Designing a nanobody against a Carnobacteriaceae superoxide dismutase

This site on superoxide dismutase from Carnobacteriaceae poses a mixed chemical problem. Aromatic loop residues lie among glutamates and aspartates, beside strands bearing lysines and more acids. A binder has to cover the greasy surfaces without stranding charges or backbone polar groups away from water.

Target sequence: MYQVVTLFGEYEPWWFFEDWKEEIVSFEQFDSFSEANQNYHEKYIKLIGDYENYVTKKHYLTAFWNEEEKRYCEDCEDDIQLFHSIMLLKEEKPMEINHQVGSV

Starting nanobody sequence: EVQLVESGGGLVQPGGSLRLSCAASGFLSSKFKMSWVRQAPGKGLEWVAVILGEGGRADYVDSVKGRFTISRDNAKKSLYLQMNSLRAEDTAVYYCARNKLGGYYGSVSALAVRGQGTLVTVSS

Predicted starting complex, target first:
């Protein structure tokens, strides 16, 4: 099973804290990678249009942000960056990337 | 204001190890991230590693993954970088830094405060 997950919160998506699912905004599940990949890229295209900054890690973990979208943190006396993120997961985990795929 | 002092640099042969230390003061919250960045001779500043304030989550630039380990002791207000399997391209001045909370940690523009640096030279 593949999942396409959107998140909103104070952290990029790739940290996977014990409570990371509390930041989920949407959760969609697919039997095939092809359907999941298409859904991921549809969301990616929409977010590219709305956000000035983004970084992708492990191919399918992408954080998007605008510098103006921050939350004040009294404990740190500073503003915390907010991130809108998307992930494509397999069995609710980042997909393992084998860089040797297609090599002899 | 936070002040940061690096130590532990020196001359080492390729394949060797060094451990860098950073003494920090003035932490206001466990939410602050800490980083190591470096500047090789004649080059710009490069982000090397970050550690989150709680839980010990860390990230690294690809060129040092598996060789470098960042760590943090909040009780001692200290940051460390264990550098193993050192290579000539690791030669640089290494800086300890506190990140801004309002930015992405992988950009050197997201640094709030930086120390004076400690020199690491990897040479035969």

All structures and binding effects here are predicted by computer, and none was measured at the bench. Numbering runs sequentially along each chain and follows no antibody scheme. Mutations are always in the binder. Each variant is compared with its parent, the best design so far, and its mutations are dropped unless stated otherwise.

1. With S29Y+V50Y, predicted affinity falls sharply. In the parent, CDR1 Ser29 only grazes target Cys76, and CDR2 Val50 does the same at target Trp15. The variant cannot be placed reliably on the target. There may be too little room for a tyrosine, but the contacts do not establish that.

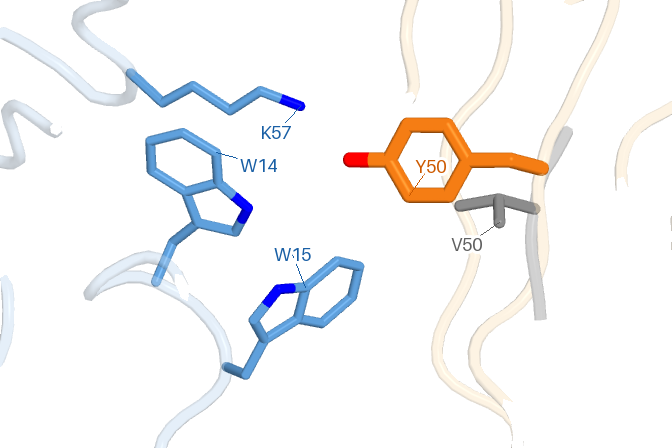
V50Y is shown with the old side chain in gray, the new one in orange, and target Trp14, Trp15 and Lys57 in blue. Each close-up shows one of several predicted models, with close polar atoms joined by dashes; only those that persist from model to model count as bonds in the text.

2. R57G+G106E is predicted to bind better and becomes the parent. In CDR2, losing Arg57 removes hydrogen bonds to the target backbone at Trp15 and Phe16, and most of its packing against Trp15 and Phe17. In CDR3, Glu106 replaces an unengaged glycine and forms a salt bridge with target Lys57, while binder Tyr104 gains contact with target Phe83. The new charge pair plausibly outweighs the losses, though neither mutation is tested alone.

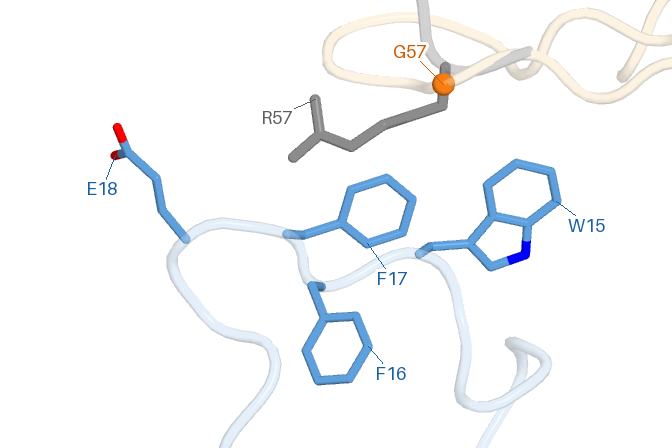
R57G is shown beside target Trp15, Phe16, Phe17 and Glu18.

3. Y104A+Y105M is predicted to be severely damaging. The parent's CDR3 Tyr104 lies against target Glu12, Trp14, Val55, Trp65 and Phe83. Its neighbor Tyr105 touches target Glu12, Trp14 and Trp15 and hydrogen-bonds to Trp14. No dependable complex emerges, probably because alanine and methionine cannot replace two broad rings on this aromatic surface.

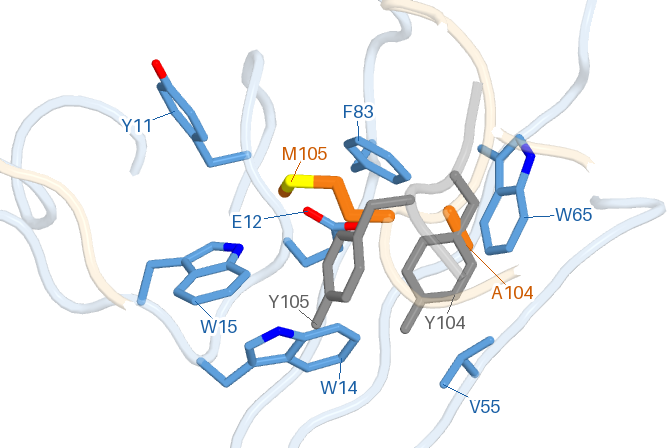
Y104A+Y105M appears among target residues including Trp14, Trp15, Trp65 and Phe83.

4. For F32I+Y105H, predicted affinity falls steeply. The parent rests CDR1 Phe32 on target Cys76 and Tyr105 on the target's tryptophan pair, whereas the variant's placement is uncertain. Histidine's smaller, more polar ring may cover the tryptophans poorly, but the isoleucine could also contribute.

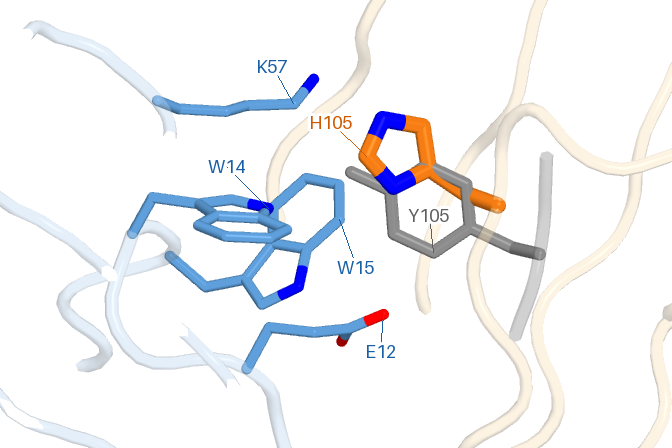
Y105H is drawn with target Glu12, Trp14, Trp15 and Lys57.

5. K33L+G55M is predicted to diminish binding greatly. CDR2 Met55 reaches target Tyr11 and Phe17, where glycine only brushed Phe17. However, CDR1 Lys33 loses its salt bridge to target Glu12, and binder Leu101 stops packing against target Asp78. Added hydrophobic contact apparently does not cover these costs.

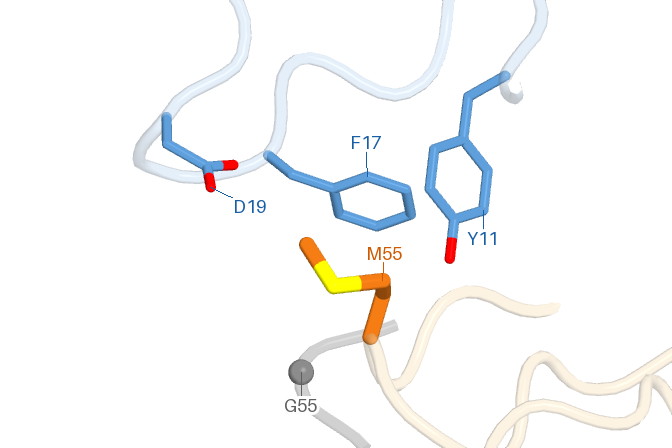
G55M is shown near target Tyr11, Phe17 and Asp19.

6. G102E+E106Y is predicted to bind far worse. The backbone of the parent's CDR3 Gly102 hydrogen-bonds to target Lys70 and to the backbone of target Asp79, while binder Glu106 pairs with target Lys57. The variant has no trustworthy bound structure. Putting an acid near the target's aspartates and removing a salt bridge are both plausible causes.

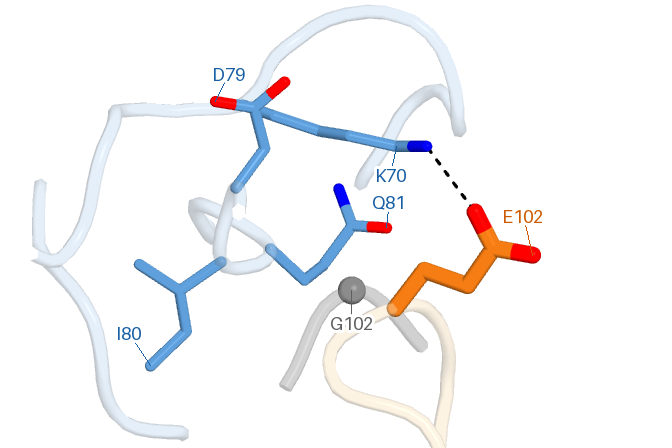
G102E appears with target Lys70, Asp79, Ile80 and Gln81.

7. K33H+L101E brings a large fall in predicted affinity. In the parent, CDR3 Leu101 nestles against target Cys76, Asp78 and Ile80, with its backbone hydrogen-bonded to Asp78 and Gln81. The variant's binding mode is unresolved. Glutamate would presumably clash in charge with target Asp78, and mostly neutral histidine would poorly replace the lysine facing target Glu12.

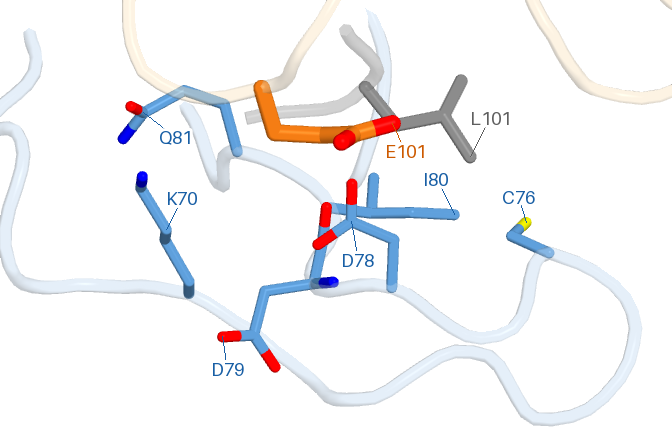
L101E is drawn among target residues including Cys76, Asp78, Ile80 and Gln81.

8. G57S+G102R is predicted to bind worse. Binder Ser57 makes fuller contact with target Trp15 than glycine does, and Arg102 forms salt bridges to target Asp78 and Asp79. Yet the arginine sits near the positive target Lys70, the backbone hydrogen bonds of binder Gly102 disappear, and Tyr104 leaves target Phe83. The new charge pairs seem insufficient to repay the disturbed fit.

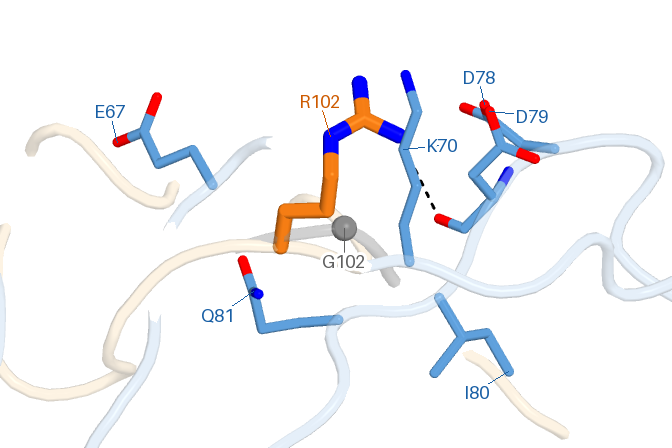
G102R is shown with nearby target residues, including Lys70, Asp78 and Asp79.

9. With G55E+A58V, predicted affinity rises, and both CDR2 mutations carry forward. Glu55 lies against target Tyr11 and Phe17, where glycine offered little, and binder Lys31 gains contact with target Cys73. Val58, like the alanine before it, only skims target Trp15. The contacts suggest a benefit from glutamate's methylene groups meeting the rings, without isolating it.

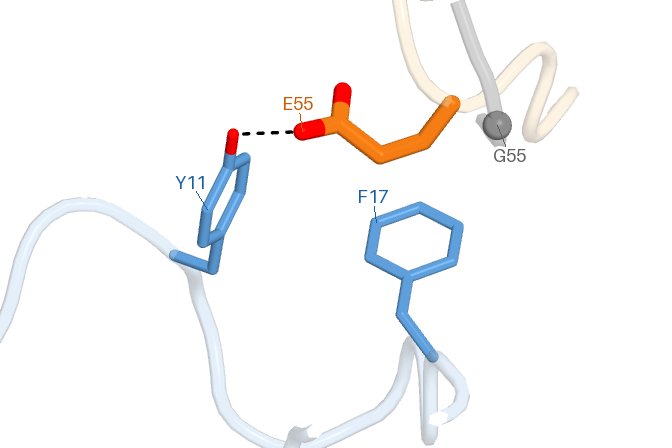
G55E appears beside target Tyr11 and Phe17.

10. G57Q+G102Y is predicted to be highly damaging. Binder Gln57 adds packing against target Trp15 and Phe17 and a hydrogen bond to the Trp15 backbone. Binder Tyr102 touches target Lys70 and Gln81 but loses glycine's backbone hydrogen bonds, and neighboring Leu101 loses its bond to target Asp78. A bulky side chain may push CDR3 off this strand.

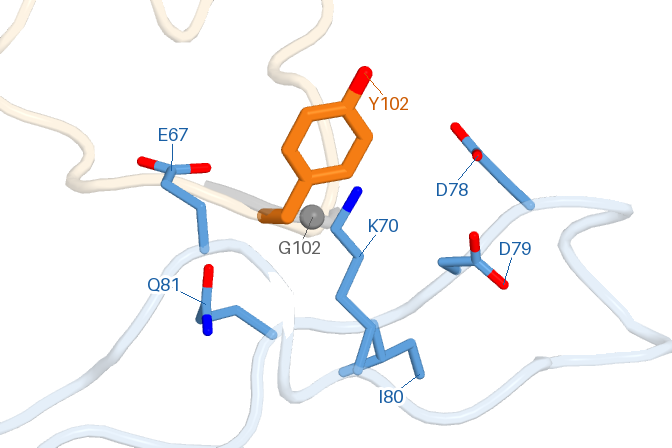
G102Y is drawn with target residues including Lys70, Asp79 and Gln81.

11. L52I+V58T is predicted to boost binding, making it the new parent. CDR2 Ile52 keeps leucine's contacts with target Trp15 and Phe17 and adds Tyr11, while Thr58 remains marginal at Trp15. Binder Glu55 now touches target Glu18 and hydrogen-bonds to its backbone, despite their like charges. The pair may seat CDR2 more snugly on the aromatic loop.

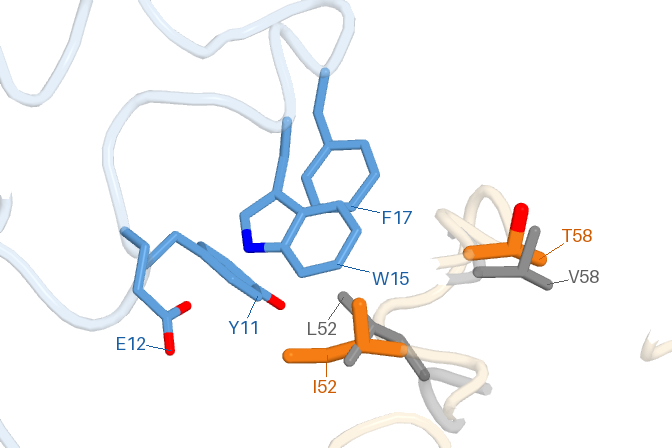
L52I+V58T is shown with target Tyr11, Glu12, Trp15 and Phe17.

12. For F32Y+L101P, predicted affinity falls a long way. Binder Tyr32 keeps its packing on target Cys76 and adds a hydrogen bond to that residue's backbone. Binder Pro101 touches target Asp78, Asp79 and Ile80 but loses Cys76 and the backbone hydrogen bonds to Asp78 and Gln81. Proline lacks an amide hydrogen and restricts backbone shape, making it the likelier cause.

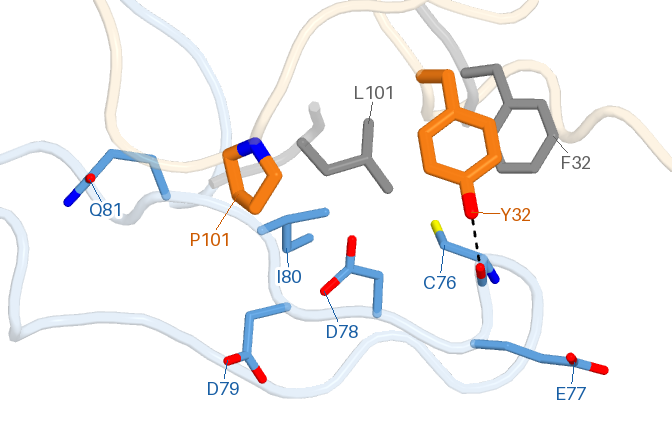
F32Y+L101P appears along the target stretch from Cys76 to Gln81.

13. E55G+G57Q is predicted to bind much worse. Returning binder position 55 to glycine removes its contacts with target Phe17 and Glu18, including the hydrogen bond. Binder Gln57 settles against target Trp15 and Phe17, and Lys33 pairs with target Glu12, but Leu101 loses its bond to target Asp78. This is consistent with Glu55 being useful despite its acidic surroundings.

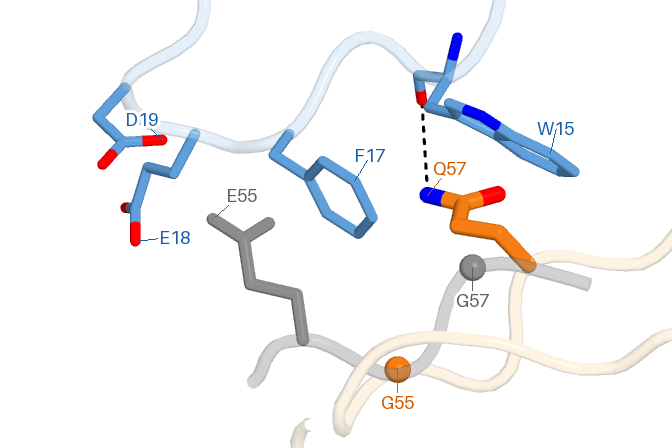
E55G+G57Q is drawn with target Trp15, Phe17, Glu18 and Asp19.

14. G102L+Y105F is predicted to diminish binding severely. Binder Leu102 trades glycine's backbone hydrogen bonds for packing against target Lys70, Ile80 and Gln81. Binder Phe105, lacking the hydroxyl, loses the hydrogen bond to target Trp14 and retains only Trp15. New CDR1 contacts with target Asp75, Cys76 and Glu77 apparently cannot offset the losses in CDR3.

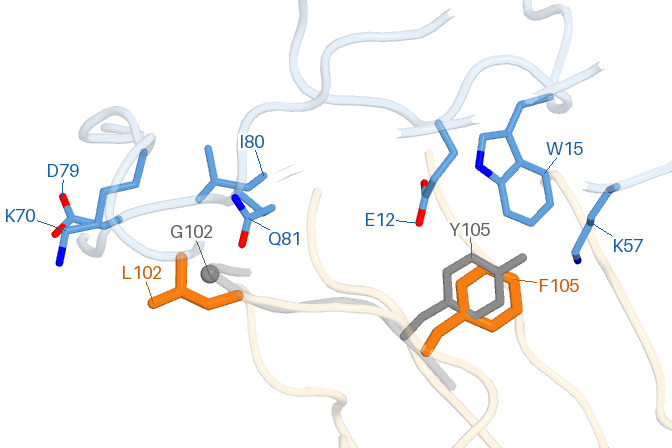
G102L+Y105F is shown among target residues including Trp15, Lys70, Ile80 and Gln81.

15. With G102Q+E106L, predicted affinity falls heavily. Binder Gln102 hydrogen-bonds to the backbone of target Asp79, but glycine's original backbone bonds are gone, as is the bond from Leu101 to target Asp78. Binder Leu106 finds no stable partner in place of the salt bridge to target Lys57. Either mutation could explain the result.

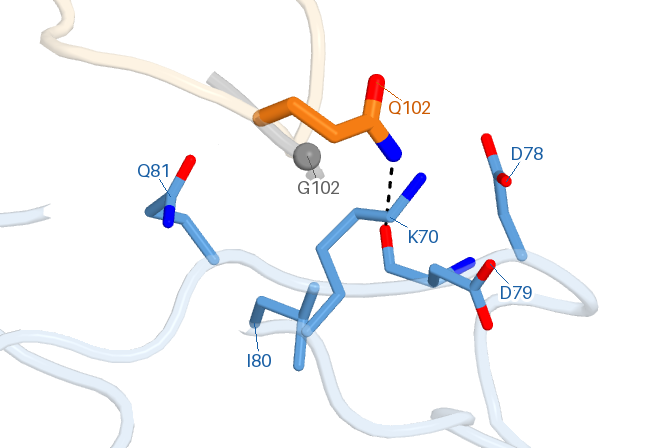
G102Q appears near target residues including Lys70, Asp78 and Asp79.

16. F27Y+F32Y is predicted to be tolerated, with binding about unchanged, so the parent stays. Either ring at CDR1 position 27 hardly reaches target Asp75. Binder Tyr32 exchanges packing on target Cys76 for a hydrogen bond to its backbone. This apparently even trade supports proline as the main problem in variant 12.

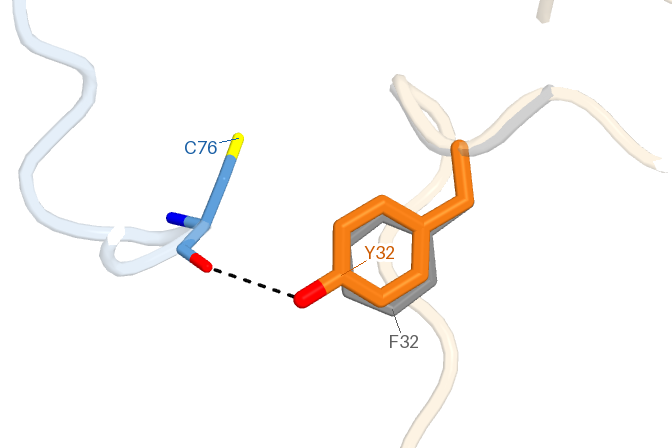
F32Y is drawn beside target Cys76.

17. S29D+D59R is predicted to be very damaging. The parent's CDR2 Asp59 touches target Trp15 and forms a salt bridge with target Lys57, while Ser29 is peripheral. The variant yields no convincing complex. Arginine would probably repel that lysine, although the added CDR1 acid may also hurt.

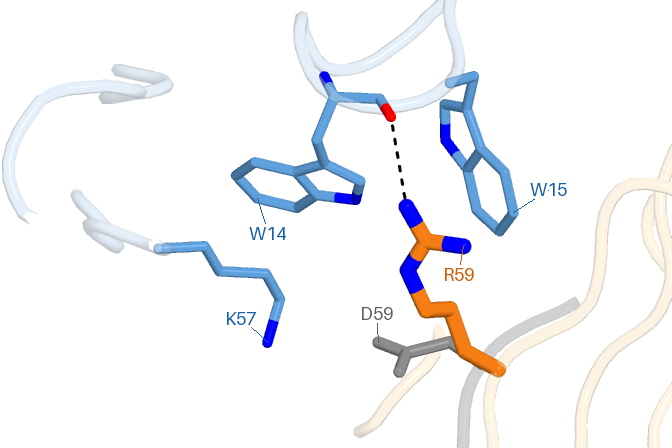
D59R is shown with target Trp14, Trp15 and Lys57.

18. E55D+Y105H is predicted to bind far worse. No reliable arrangement emerges, so the explanation rests on the parent. Aspartate may be too short to reach the backbone of target Glu18, and histidine may again fail to reproduce tyrosine's fit against target Trp14 and Trp15.

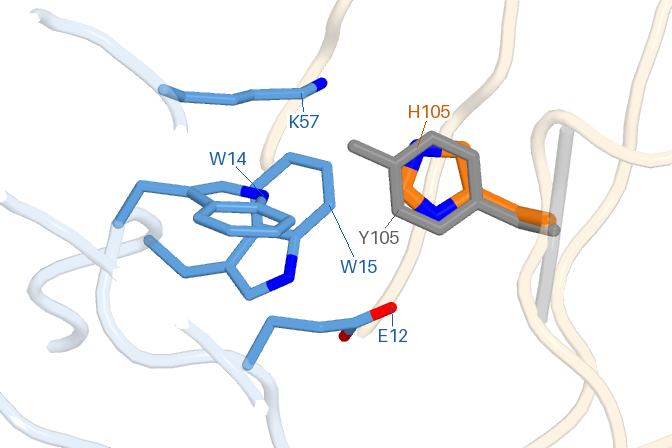
Y105H appears beside target Glu12, Trp14, Trp15 and Lys57.

The best design overall is variant 11, which carries L52I+G55E+R57G+A58T+G106E relative to the start. It is predicted to bind far better than the starting nanobody, and its interface is modelled with confidence.

Final sequence: EVQLVESGGGLVQPGGSLRLSCAASGFLSSKFKMSWVRQAPGKGLEWVAVIIGEEGGTDYVDSVKGRFTISRDNAKKSLYLQMNSLRAEDTAVYYCARNKLGGYYESVSALAVRGQGTLVTVSS

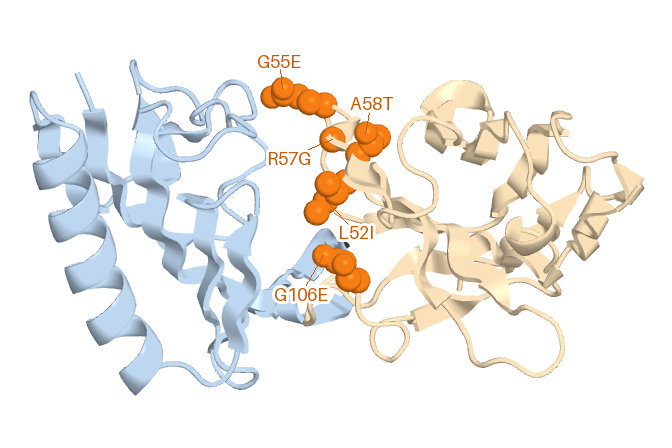
The whole final complex shows the target in pale blue and the binder in pale orange, with side chains that differ from the start as orange spheres.

The predictions favor a binder anchored through CDR3. Leu101 supplies hydrophobic packing, and together with Gly102 it hydrogen-bonds through its backbone to the target strand from Asp78 to Gln81. Tyrosines at binder positions 104 and 105 cover the aromatic surface around target Trp14, while acids at 59 and 106 pair with target Lys57.

In CDR2, the favored combination is isoleucine at 52 against target Tyr11, Trp15 and Phe17, glutamate at 55 reaching the backbone of target Glu18, and glycine at 57. In CDR1, Lys31 pairs with target Glu10, and position 32 accepts phenylalanine or tyrosine beside target Cys76.

The predictions argue against any side chain at binder position 102, proline or an acid at 101, replacing the two CDR3 tyrosines, and removing the charges at 33, 59 or 106. Because the mutations come in pairs, these individual preferences remain inferences. The recurring pattern is that extra side-chain contact does not raise predicted affinity when CDR3's backbone hydrogen bonds are lost along the way.